Designing a minibinder against a tail tube protein

The target is a tail tube protein from Eubacteriales, possibly a single domain of it: MNYGLVGEKLLGATSGGNEFAVAVKTRDVKVDGMKGTVKGLTRIVSTDVTLKVNMLEITAETLRIALMGVVDTTGVDYDIITGKTEILLTDYIDNIALVGRISGSDKPVVIMLKNALSSDGIKFSNKDSSDNILPLVFTASIDPDTPNVSPYEIRFPKIA

The starting binder has 63 residues: SNEEFIEYLEEAIEQFDEDGDYEFVFAINRGDNIIIILQYSNGNYVYITIDEDGNITYQEYKQ

Backbone model:
């Protein structure tokens, strides 16, 4: 039996240059005597959940998050941010949320990633470094203790 | 918990955007603190930190 083709479906939302994306990759199980894709025999191979944001404030803490690093705040004039040789469980961020308004409701739309890491690092330009917005990419992760729980959720308010 | 995070997020929006004027909100729940960035339509923003005890500190920025 051959594995089927790997497919990808993207679901994204963009607000203010930010991007939420869910990419689902699939394969089809082949069955002798049936031509093409068979209902019920498509399998999910992976689900990749990312949130791209433009961080509006560059601080020691936002740099630590972006680099999965450590911050030494004991100095008088400087905080020192450095990298680590390994990613620790404490580097995972419990939740990251992007919030949007919706007309006709007092409640926002909330897009939430769970167990997130900053996956793309950082880049600075030497021409605009003092006022740079820090573009970050966060990737959500499955909690191994609850492997069937989705690594993201969207809270969409009911419209009365 | 996720519900507590959402409650803090909604409270911050209510406190810091009385006019319904924000363009976006970004929030990070680290477990031991919460960071919320609320940007207004004019480009100004507020950086909000909520500690483990629920104490709020914030700084407003103009573009």
């Amino acid at each position: 039996m051959n594995y089927g083709l790997v497919g990808e479906k993207l679901l994204g939302a963009t607000s203010g240059g930010n991007e939420f994306a869910v990419a689902v990759k699939t394969r089809d199980v082949k069955v002798d005597g049936m031509k093409g894709t068979v209902k019920g025999l498509t399998r999910i191979v992976s689900t990749d959940v990312t949130l791209k944001v433009n961080m509006l404030e560059i601080t020691a803490e936002t740099l630590r998050i972006a680099l999965m690093g450590v911050v030494d705040t004991t100095g008088v004039d400087y905080d020192i941010i450095t990298g680590k040789t390994e990613i620790l469980l404490t580097d995972y961020i419990d939740n990251i949320a992007l919030v949007g308004r919706i007309s006709g409701s007092d409640k926002p739309v909330v897009i939430m990633l769970k167990n997130a890491l900053s996956s793309d690092g950082i880049k600075f330009s030497n021409k605009d470094s003092s006022d740079n917005i820090l573009p970050l990419v966060f990737t959500a992760s499955i909690d191994p203790d609850t492997p069937n729980v989705s690594p993201y959720e969207i809270r969409f308010p009911k419209i009365a | 918990s996720n519900e507590e995070f959402i409650e803090y997020l909604e409270e911050a929006i209510e406190q810091f955007d009385e006019d319904g004027d924000y363009e976006f909100v970004f929030a990070i729940n680290r477990g031991d603190n919460i960071i919320i960035i609320l940007q207004y339509s004019n480009g100004n923003y507020v950086y909000i930190t909520i500690d483990e005890d629920g104490n709020i500190t914030y700084q407003e920025y103009k573009q």

The binder's first strand pairs with the target strand running from Asp94 to Val99. Its helix lies against the target's Ala97, Val110, Met112 and Arg155, while its sheet covers the target's Val53, Met55, Leu56 and Ile96 and reaches Glu57. All structures and binding effects here come from computation, not experiment.

Each round modifies the running best. Swapped residues belong to the binder, and the partners they touch belong to the target.

Round 1 swaps Phe26 to Leu and Asn29 to Gln, both in the first strand. Phe26 rests against Val53, Met55, Ile96 and Phe138, and Asn29 hydrogen-bonds with Asp94 and Asn95. The modelled interface improves, and both swaps are kept. Leu26 gives up Phe138, Gln29 retains the bonds, and the binder's Arg30 and Gly31 gain hydrogen bonds to Thr90 and Asp94. The strand's end may be better seated.

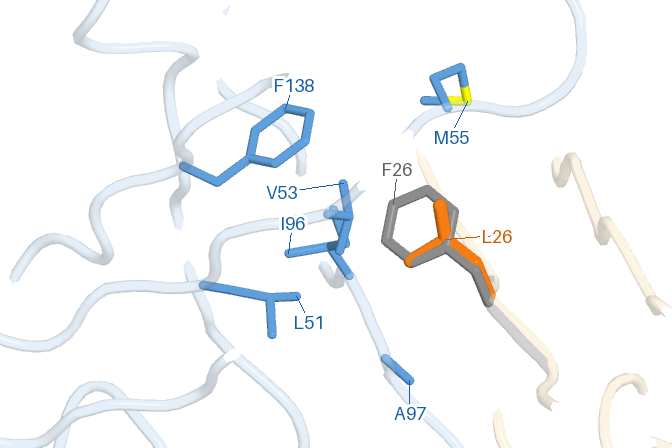
Phe26 to Leu, with the old side chain gray, the new one orange, and target residues including Val53, Met55, Ile96 and Phe138 blue. Only one of the repeated predictions is pictured each time, with dashes for its possible hydrogen bonds; the text counts only contacts that most of the models share.

Round 2 swaps Ile6 to Met, Glu23 to Asp and Gln29 to Glu. Ile6, in the helix, touches Arg155, Glu23 grazes Ser15 and Gly16, and Gln29 bonds with Asp94 and Asn95. Computed binding is about level, so nothing is kept. Glu29 preserves those bonds. Met6 adds Val110 and Met112, but the binder's Leu9 loses Val110, perhaps offsetting this.

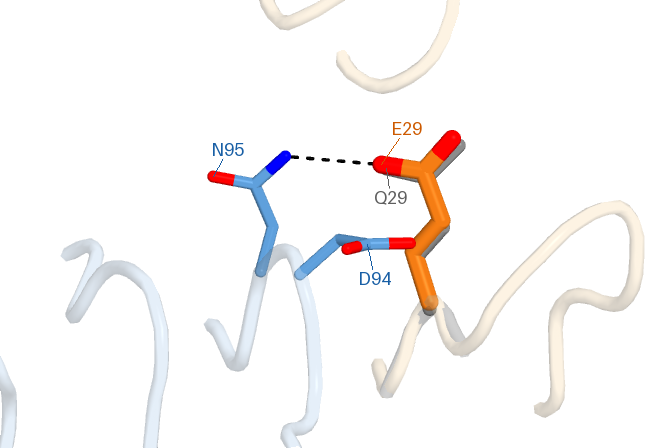
Gln29 to Glu beside the target's Asp94 and Asn95.

Round 3 swaps Phe5 to Gln and Tyr45 to Leu. Phe5 covers Asn95, Ala97 and Met112, while Tyr45, in the third strand, hydrogen-bonds to Glu57 and the Leu56 backbone. The result is a large predicted loss. Gln5 only skims Asn95, and Leu45 stays in contact but has no hydroxyl for bonding. Either missing ring could be responsible.

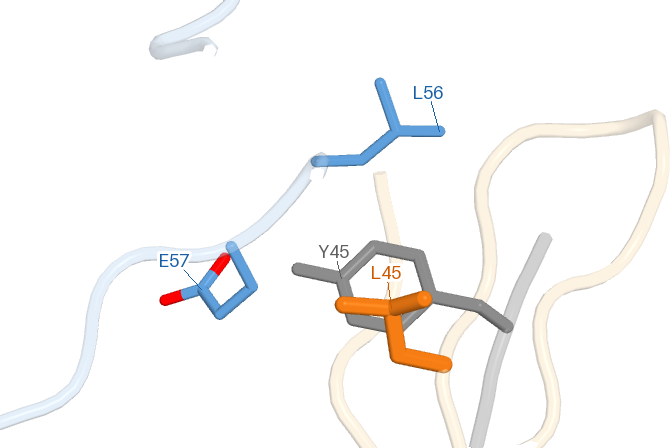
Tyr45 to Leu beside the target's Leu56 and Glu57.

Round 4 swaps Leu9 to Arg and Phe24 to Thr. Leu9 extends from the helix to Val99 and Val110, and Phe24 lies against Leu56 and Leu98. Predicted affinity hardly moves, and the running best stands. Arg9 still reaches Val99, though near the like-charged Arg155, and Thr24 makes only faint contact. The contacts do not explain this tolerance.

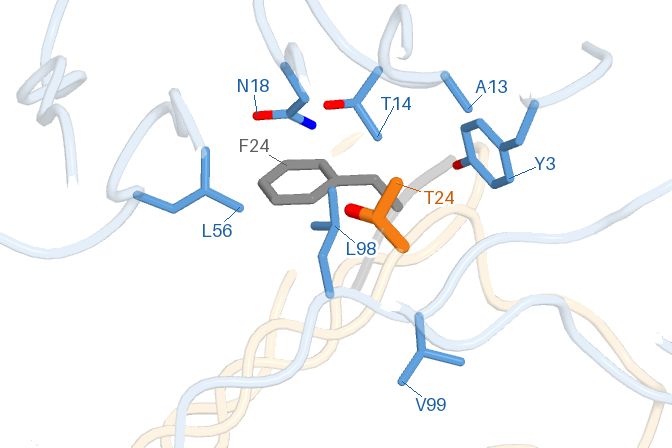
Phe24 to Thr among target residues including Asn18, Leu56, Leu98 and Val99.

Round 5 swaps Glu3 to Met, Glu23 to Lys and Leu26 back to Phe. Glu3 forms a salt bridge with Arg155, Glu23 is peripheral, and Leu26 meets Val53, Met55 and Ile96. The modelled interface is comparable, and the swaps are dropped. The salt bridge disappears and Phe26 regains Phe138, suggesting that either hydrophobic side chain fits at 26.

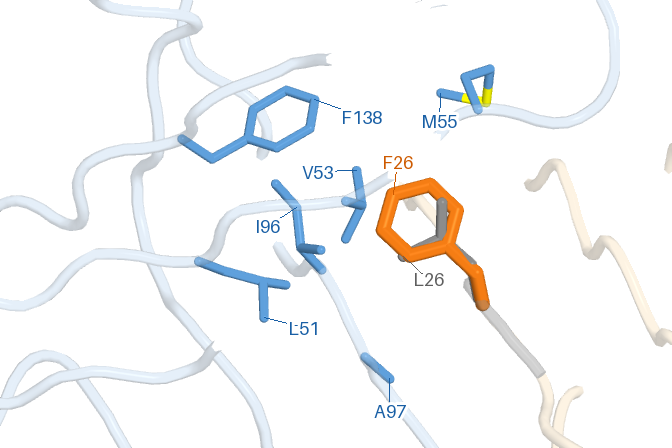
Leu26 to Phe near the target's Val53, Met55, Ile96 and Phe138.

Round 6 swaps Tyr22 to Val and Ala27 to Asn. Tyr22, in a loop, leans on Gly100 and Arg101, and Ala27 pairs its backbone with Ala97. Computed binding goes down sharply. Val22 has no lasting partner, and strand pairing fails at both 27 and 25. Asn may be too bulky or polar here, although the lost tyrosine could also contribute.

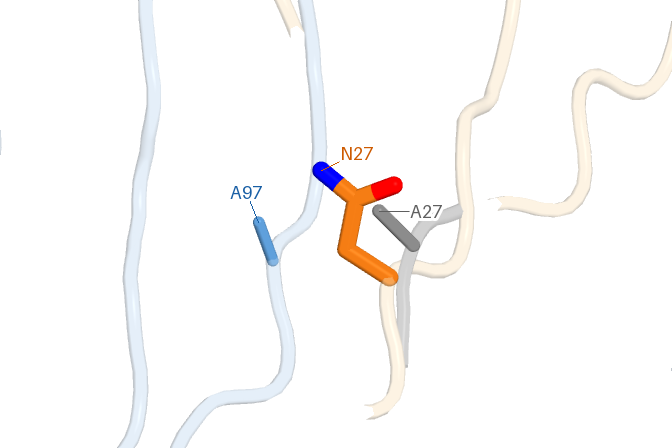
Ala27 to Asn beside the target's Ala97.

Round 7 swaps Asn2 to Ser, Ile6 to Met and Val25 to Ile. Asn2 bonds to Asn95 and touches Met112, Ile6 meets Arg155, and Val25 pairs with Val99. This is a better predicted binder and becomes the running best. Ser2 makes only light contact, Ile25 holds the pairing, and Met6 spreads across Val110, Met112 and Arg155. Fuller hydrophobic coverage may help, but Met6 brought no net gain in round 2, so the credit stays with the combination.

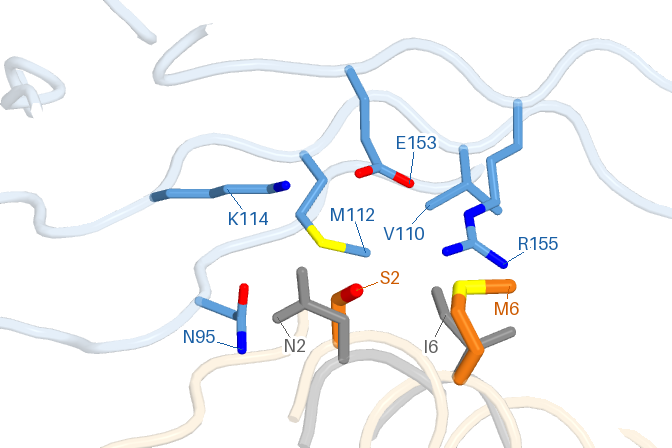
Asn2 to Ser and Ile6 to Met near the target's Asn95, Val110, Met112 and Arg155.

Round 8 swaps Ile25 to Tyr and Arg30 to Gly. Ile25 sits against Val99, and Arg30 forms a salt bridge with Glu61 and a hydrogen bond to the Thr90 backbone. The modelled interface deteriorates greatly. Tyr25 stays paired, but Gly30 loses both interactions, and the binder's Gly31 releases Asp94. A flexible glycine may loosen the strand's end, or tyrosine may fit poorly.

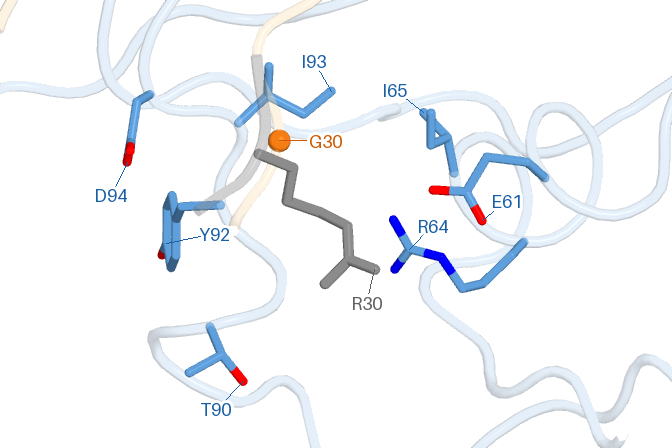
Arg30 to Gly near the target's Glu61, Arg64, Thr90 and Asp94.

Round 9 swaps Ser2 to Thr, Leu26 to Ala and Tyr47 to Asn. Ser2 is marginal, Leu26 covers its hydrophobic patch, and Tyr47, in the third strand, touches Glu57 and bonds to Thr59. These swaps are expected to reduce affinity substantially. Thr2 gains Met112 and Asn47 bonds to Glu57, but Ala26 scarcely reaches the target. An underfilled patch and the missing ring are both plausible causes.

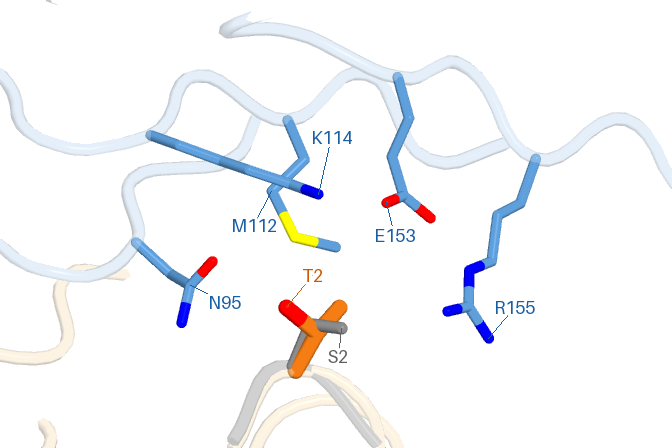
Ser2 to Thr near the target's Asn95 and Met112.

Round 10 swaps Glu23 to Asp and Ile37 to Thr. Glu23 has no regular partner, and Ile37, in the second strand, touches Leu56. There is no clear predicted change, and neither is kept. Asp23 stays free and Thr37 still meets Leu56, probably because it shares isoleucine's branched shape.

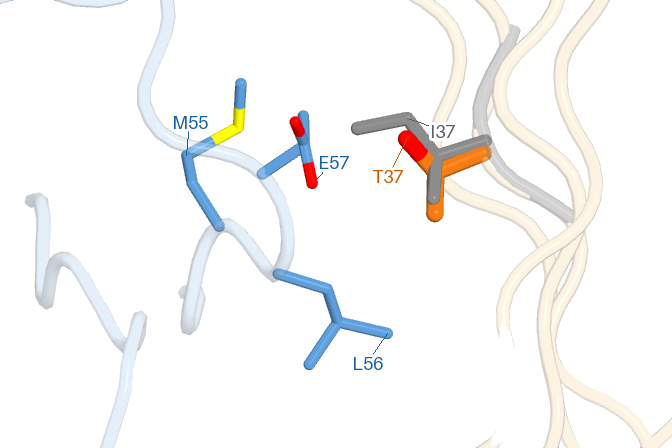
Ile37 to Thr beside the target's Met55, Leu56 and Glu57.

Round 11 swaps Glu23 to Asn, Ile28 to Thr and Tyr45 to Phe. Glu23 is unengaged, Ile28 contacts Ile65, Ile93 and Ile96, and Tyr45 bonds to Glu57. The outcome is a predicted loss. Thr28 misses Ile65, Phe45 cannot make the bond, and the binder's Tyr47 lets go of its bond to Thr59. As in round 3, the missing hydroxyl is a suspect.

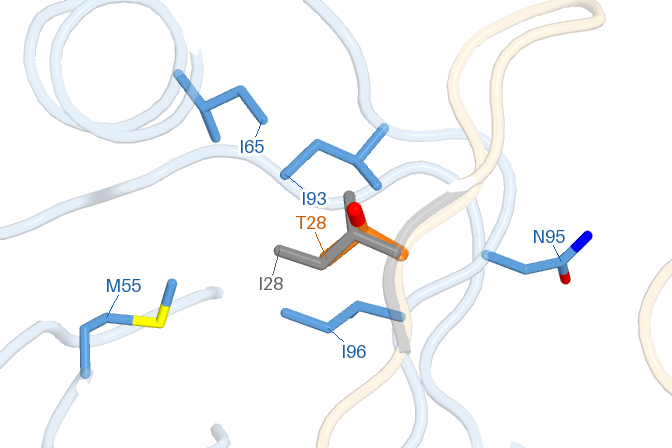
Ile28 to Thr near the target's Ile65, Ile93 and Ile96.

Round 12 swaps Ile25 back to Val, Leu26 to Met and Tyr47 to Met. The old residues meet Val99, the Val53 patch, and Glu57 and Thr59, respectively. Computed binding goes down. Val25 remains paired, but Met26 misses Ile96 and Met47 finds no stable contact. Flexible methionines may cover these surfaces less well.

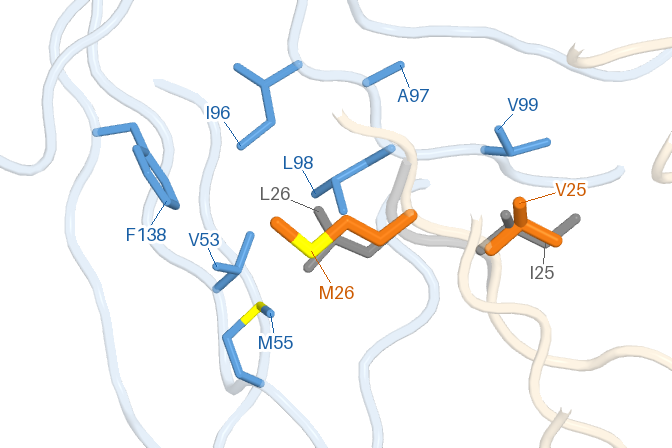
Leu26 to Met and Ile25 to Val near the target's Val53, Met55, Ile96 and Val99.

Round 13 swaps Ser1 to Val, Leu9 to Met and Gly20 to Val. Ser1 brushes Asn95, Leu9 touches Val99 and Val110, and the loop backbone at Gly20 bonds to Arg101. This is a much poorer predicted binder. Met9 loses Val110, and Val20 loses the bond. Since Arg9 also missed Val110 with little effect, the loop may matter more, as glycine permits backbone angles that valine resists.

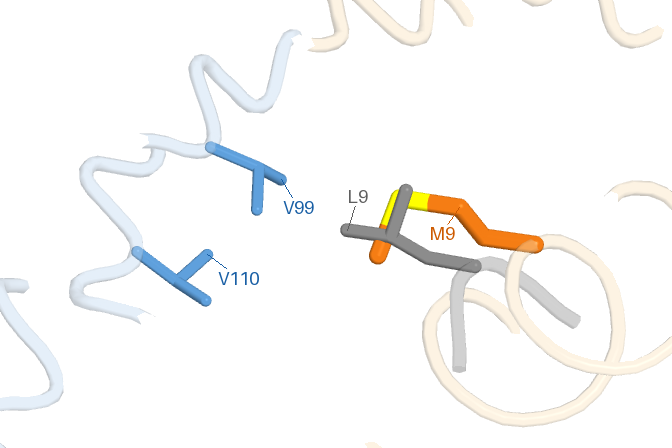
Leu9 to Met beside the target's Val99 and Val110.

Round 14 swaps Ser2 to Ile, Met6 to Thr and Ile25 to Asp. Ser2 lies at the rim, Met6 covers Val110, Met112 and Arg155, and Ile25 pairs with Val99. The predicted loss is large, and the binder cannot be placed reliably. With no contacts to read, one guess is that Asp25, a charged and poor strand former, disrupts pairing beside hydrophobic Val99.

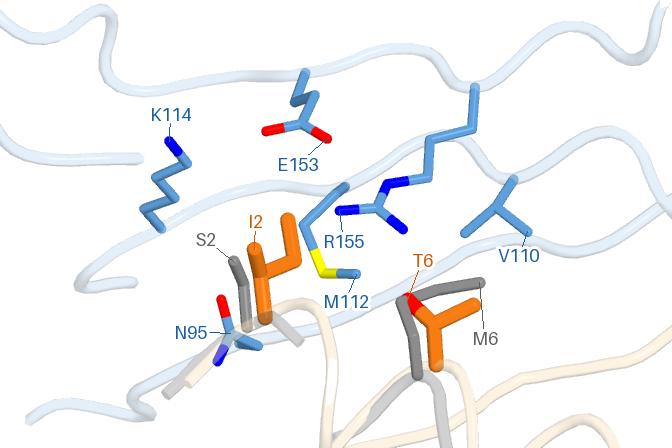
Ser2 to Ile and Met6 to Thr near the target's Val110, Met112 and Arg155.

Round 15 swaps Glu23 to Asp, Arg30 to Lys and Gln39 to Asn. Glu23 is free, Arg30 engages Glu61 and Thr90 near the like-charged Arg64, and Gln39, in the second strand, touches Leu56. Computed binding goes up, and all three carry forward. Lys30 trades its partners for Asp91, still near Arg64, while Asp23 and Asn39 make only slight contact. The binder's Phe24 gains Gly16 and Leu98, so a better fit there may contribute, though the contacts give no clear explanation.

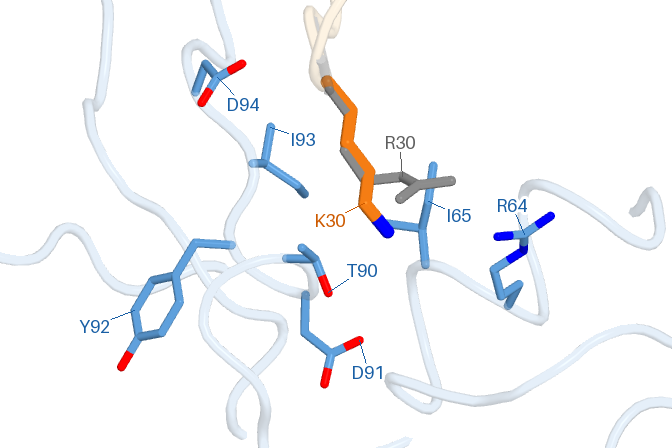
Arg30 to Lys near the target's Arg64, Thr90 and Asp91.

Round 16 swaps Ile28 to Thr and Gln63 to Ser. Ile28 touches Ile65 and Ile96, and the terminal Gln63 has no partner. Predicted binding holds steady, leaving the running best in place. Thr28 exchanges Ile65 for Ile93. Its tolerance here strengthens the suspicion that Phe45 caused round 11's loss.

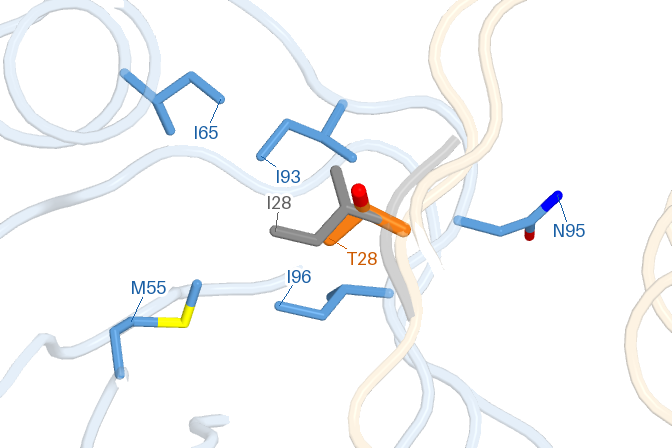
Ile28 to Thr with the target's Ile65, Ile93 and Ile96.

Round 17 swaps Asn33 to Tyr, in the second strand, and Lys62 to Arg, near the chain's end. Neither old residue consistently touches the target. The modelled interface rates about the same, and neither swap is adopted. Tyr33 reaches Glu61, but this peripheral contact apparently adds little.

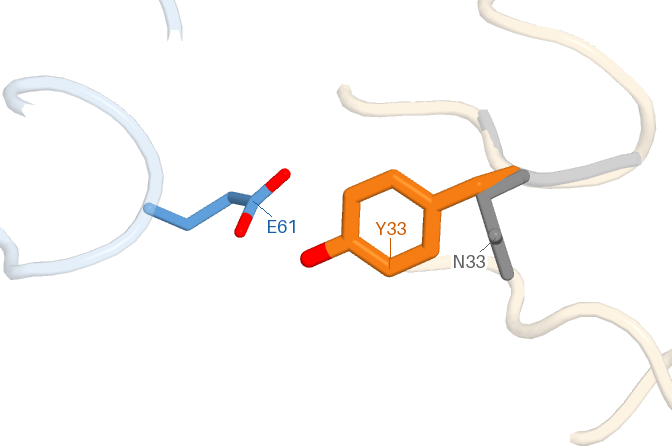
Asn33 to Tyr beside the target's Glu61.

Round 18 swaps Ser2 to Gln, Glu3 to Gln and Phe5 to Thr. Ser2 touches Met112, Glu3 pairs with Arg155, and Phe5 covers Asn95, Ala97 and Met112. The changes are expected to reduce affinity. Gln2 bonds to Asn95, but Gln3 and Thr5 disengage. Because the salt bridge seemed dispensable in round 5, losing the ring is the likelier cause.

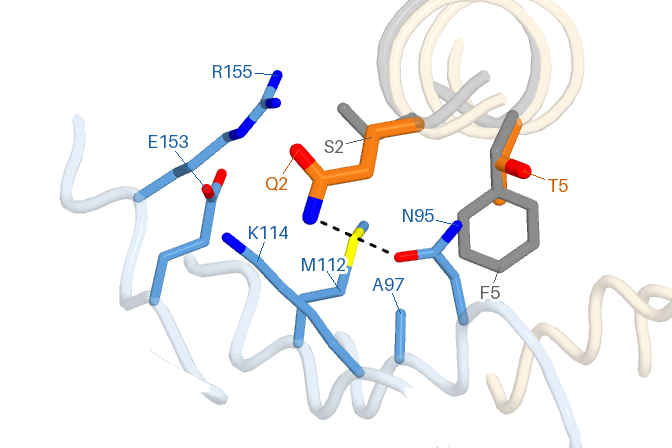
Ser2 to Gln and Phe5 to Thr near the target's Asn95, Ala97 and Met112.

The best design overall, combining rounds 1, 7 and 15, is a far better predicted binder than the start and has a confidently modelled interface: SSEEFMEYLEEAIEQFDEDGDYDFILAIQKGDNIIIILNYSNGNYVYITIDEDGNITYQEYKQ

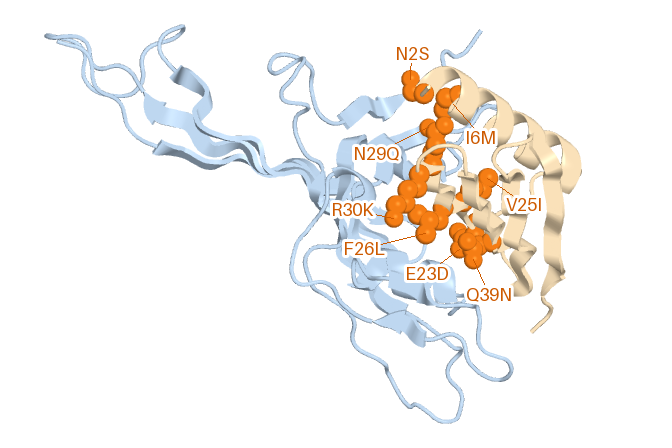
The whole final complex, with the target pale blue, the binder pale orange, and side chains that differ from the start as orange spheres.

Although the swaps always came in groups, the predictions favor a consistent pattern. The binder's strand should pair with the target from Asp94 to Val99, with Ile or Val at 25, a small residue at 27, and Leu or Phe at 26 to cover the target's Val53, Met55 and Ile96. The helix should offer the hydrophobic Phe5, Met6 and Leu9 to the surface around the target's Val110 and Met112. Tyrosines at 45 and 47 suit the target's Leu56 to Thr59, particularly the hydroxyl at 45. Gly20 and Tyr22 are worth keeping near the target's Arg101, as is a long basic side chain at 30.

Binder positions 3, 23, 28, 33 and 37 appear more forgiving. The predictions argue against polar replacements for Phe5, Asp or Tyr at 25, Ala or Met at 26, Asn at 27, Val at 20 and Gly at 30.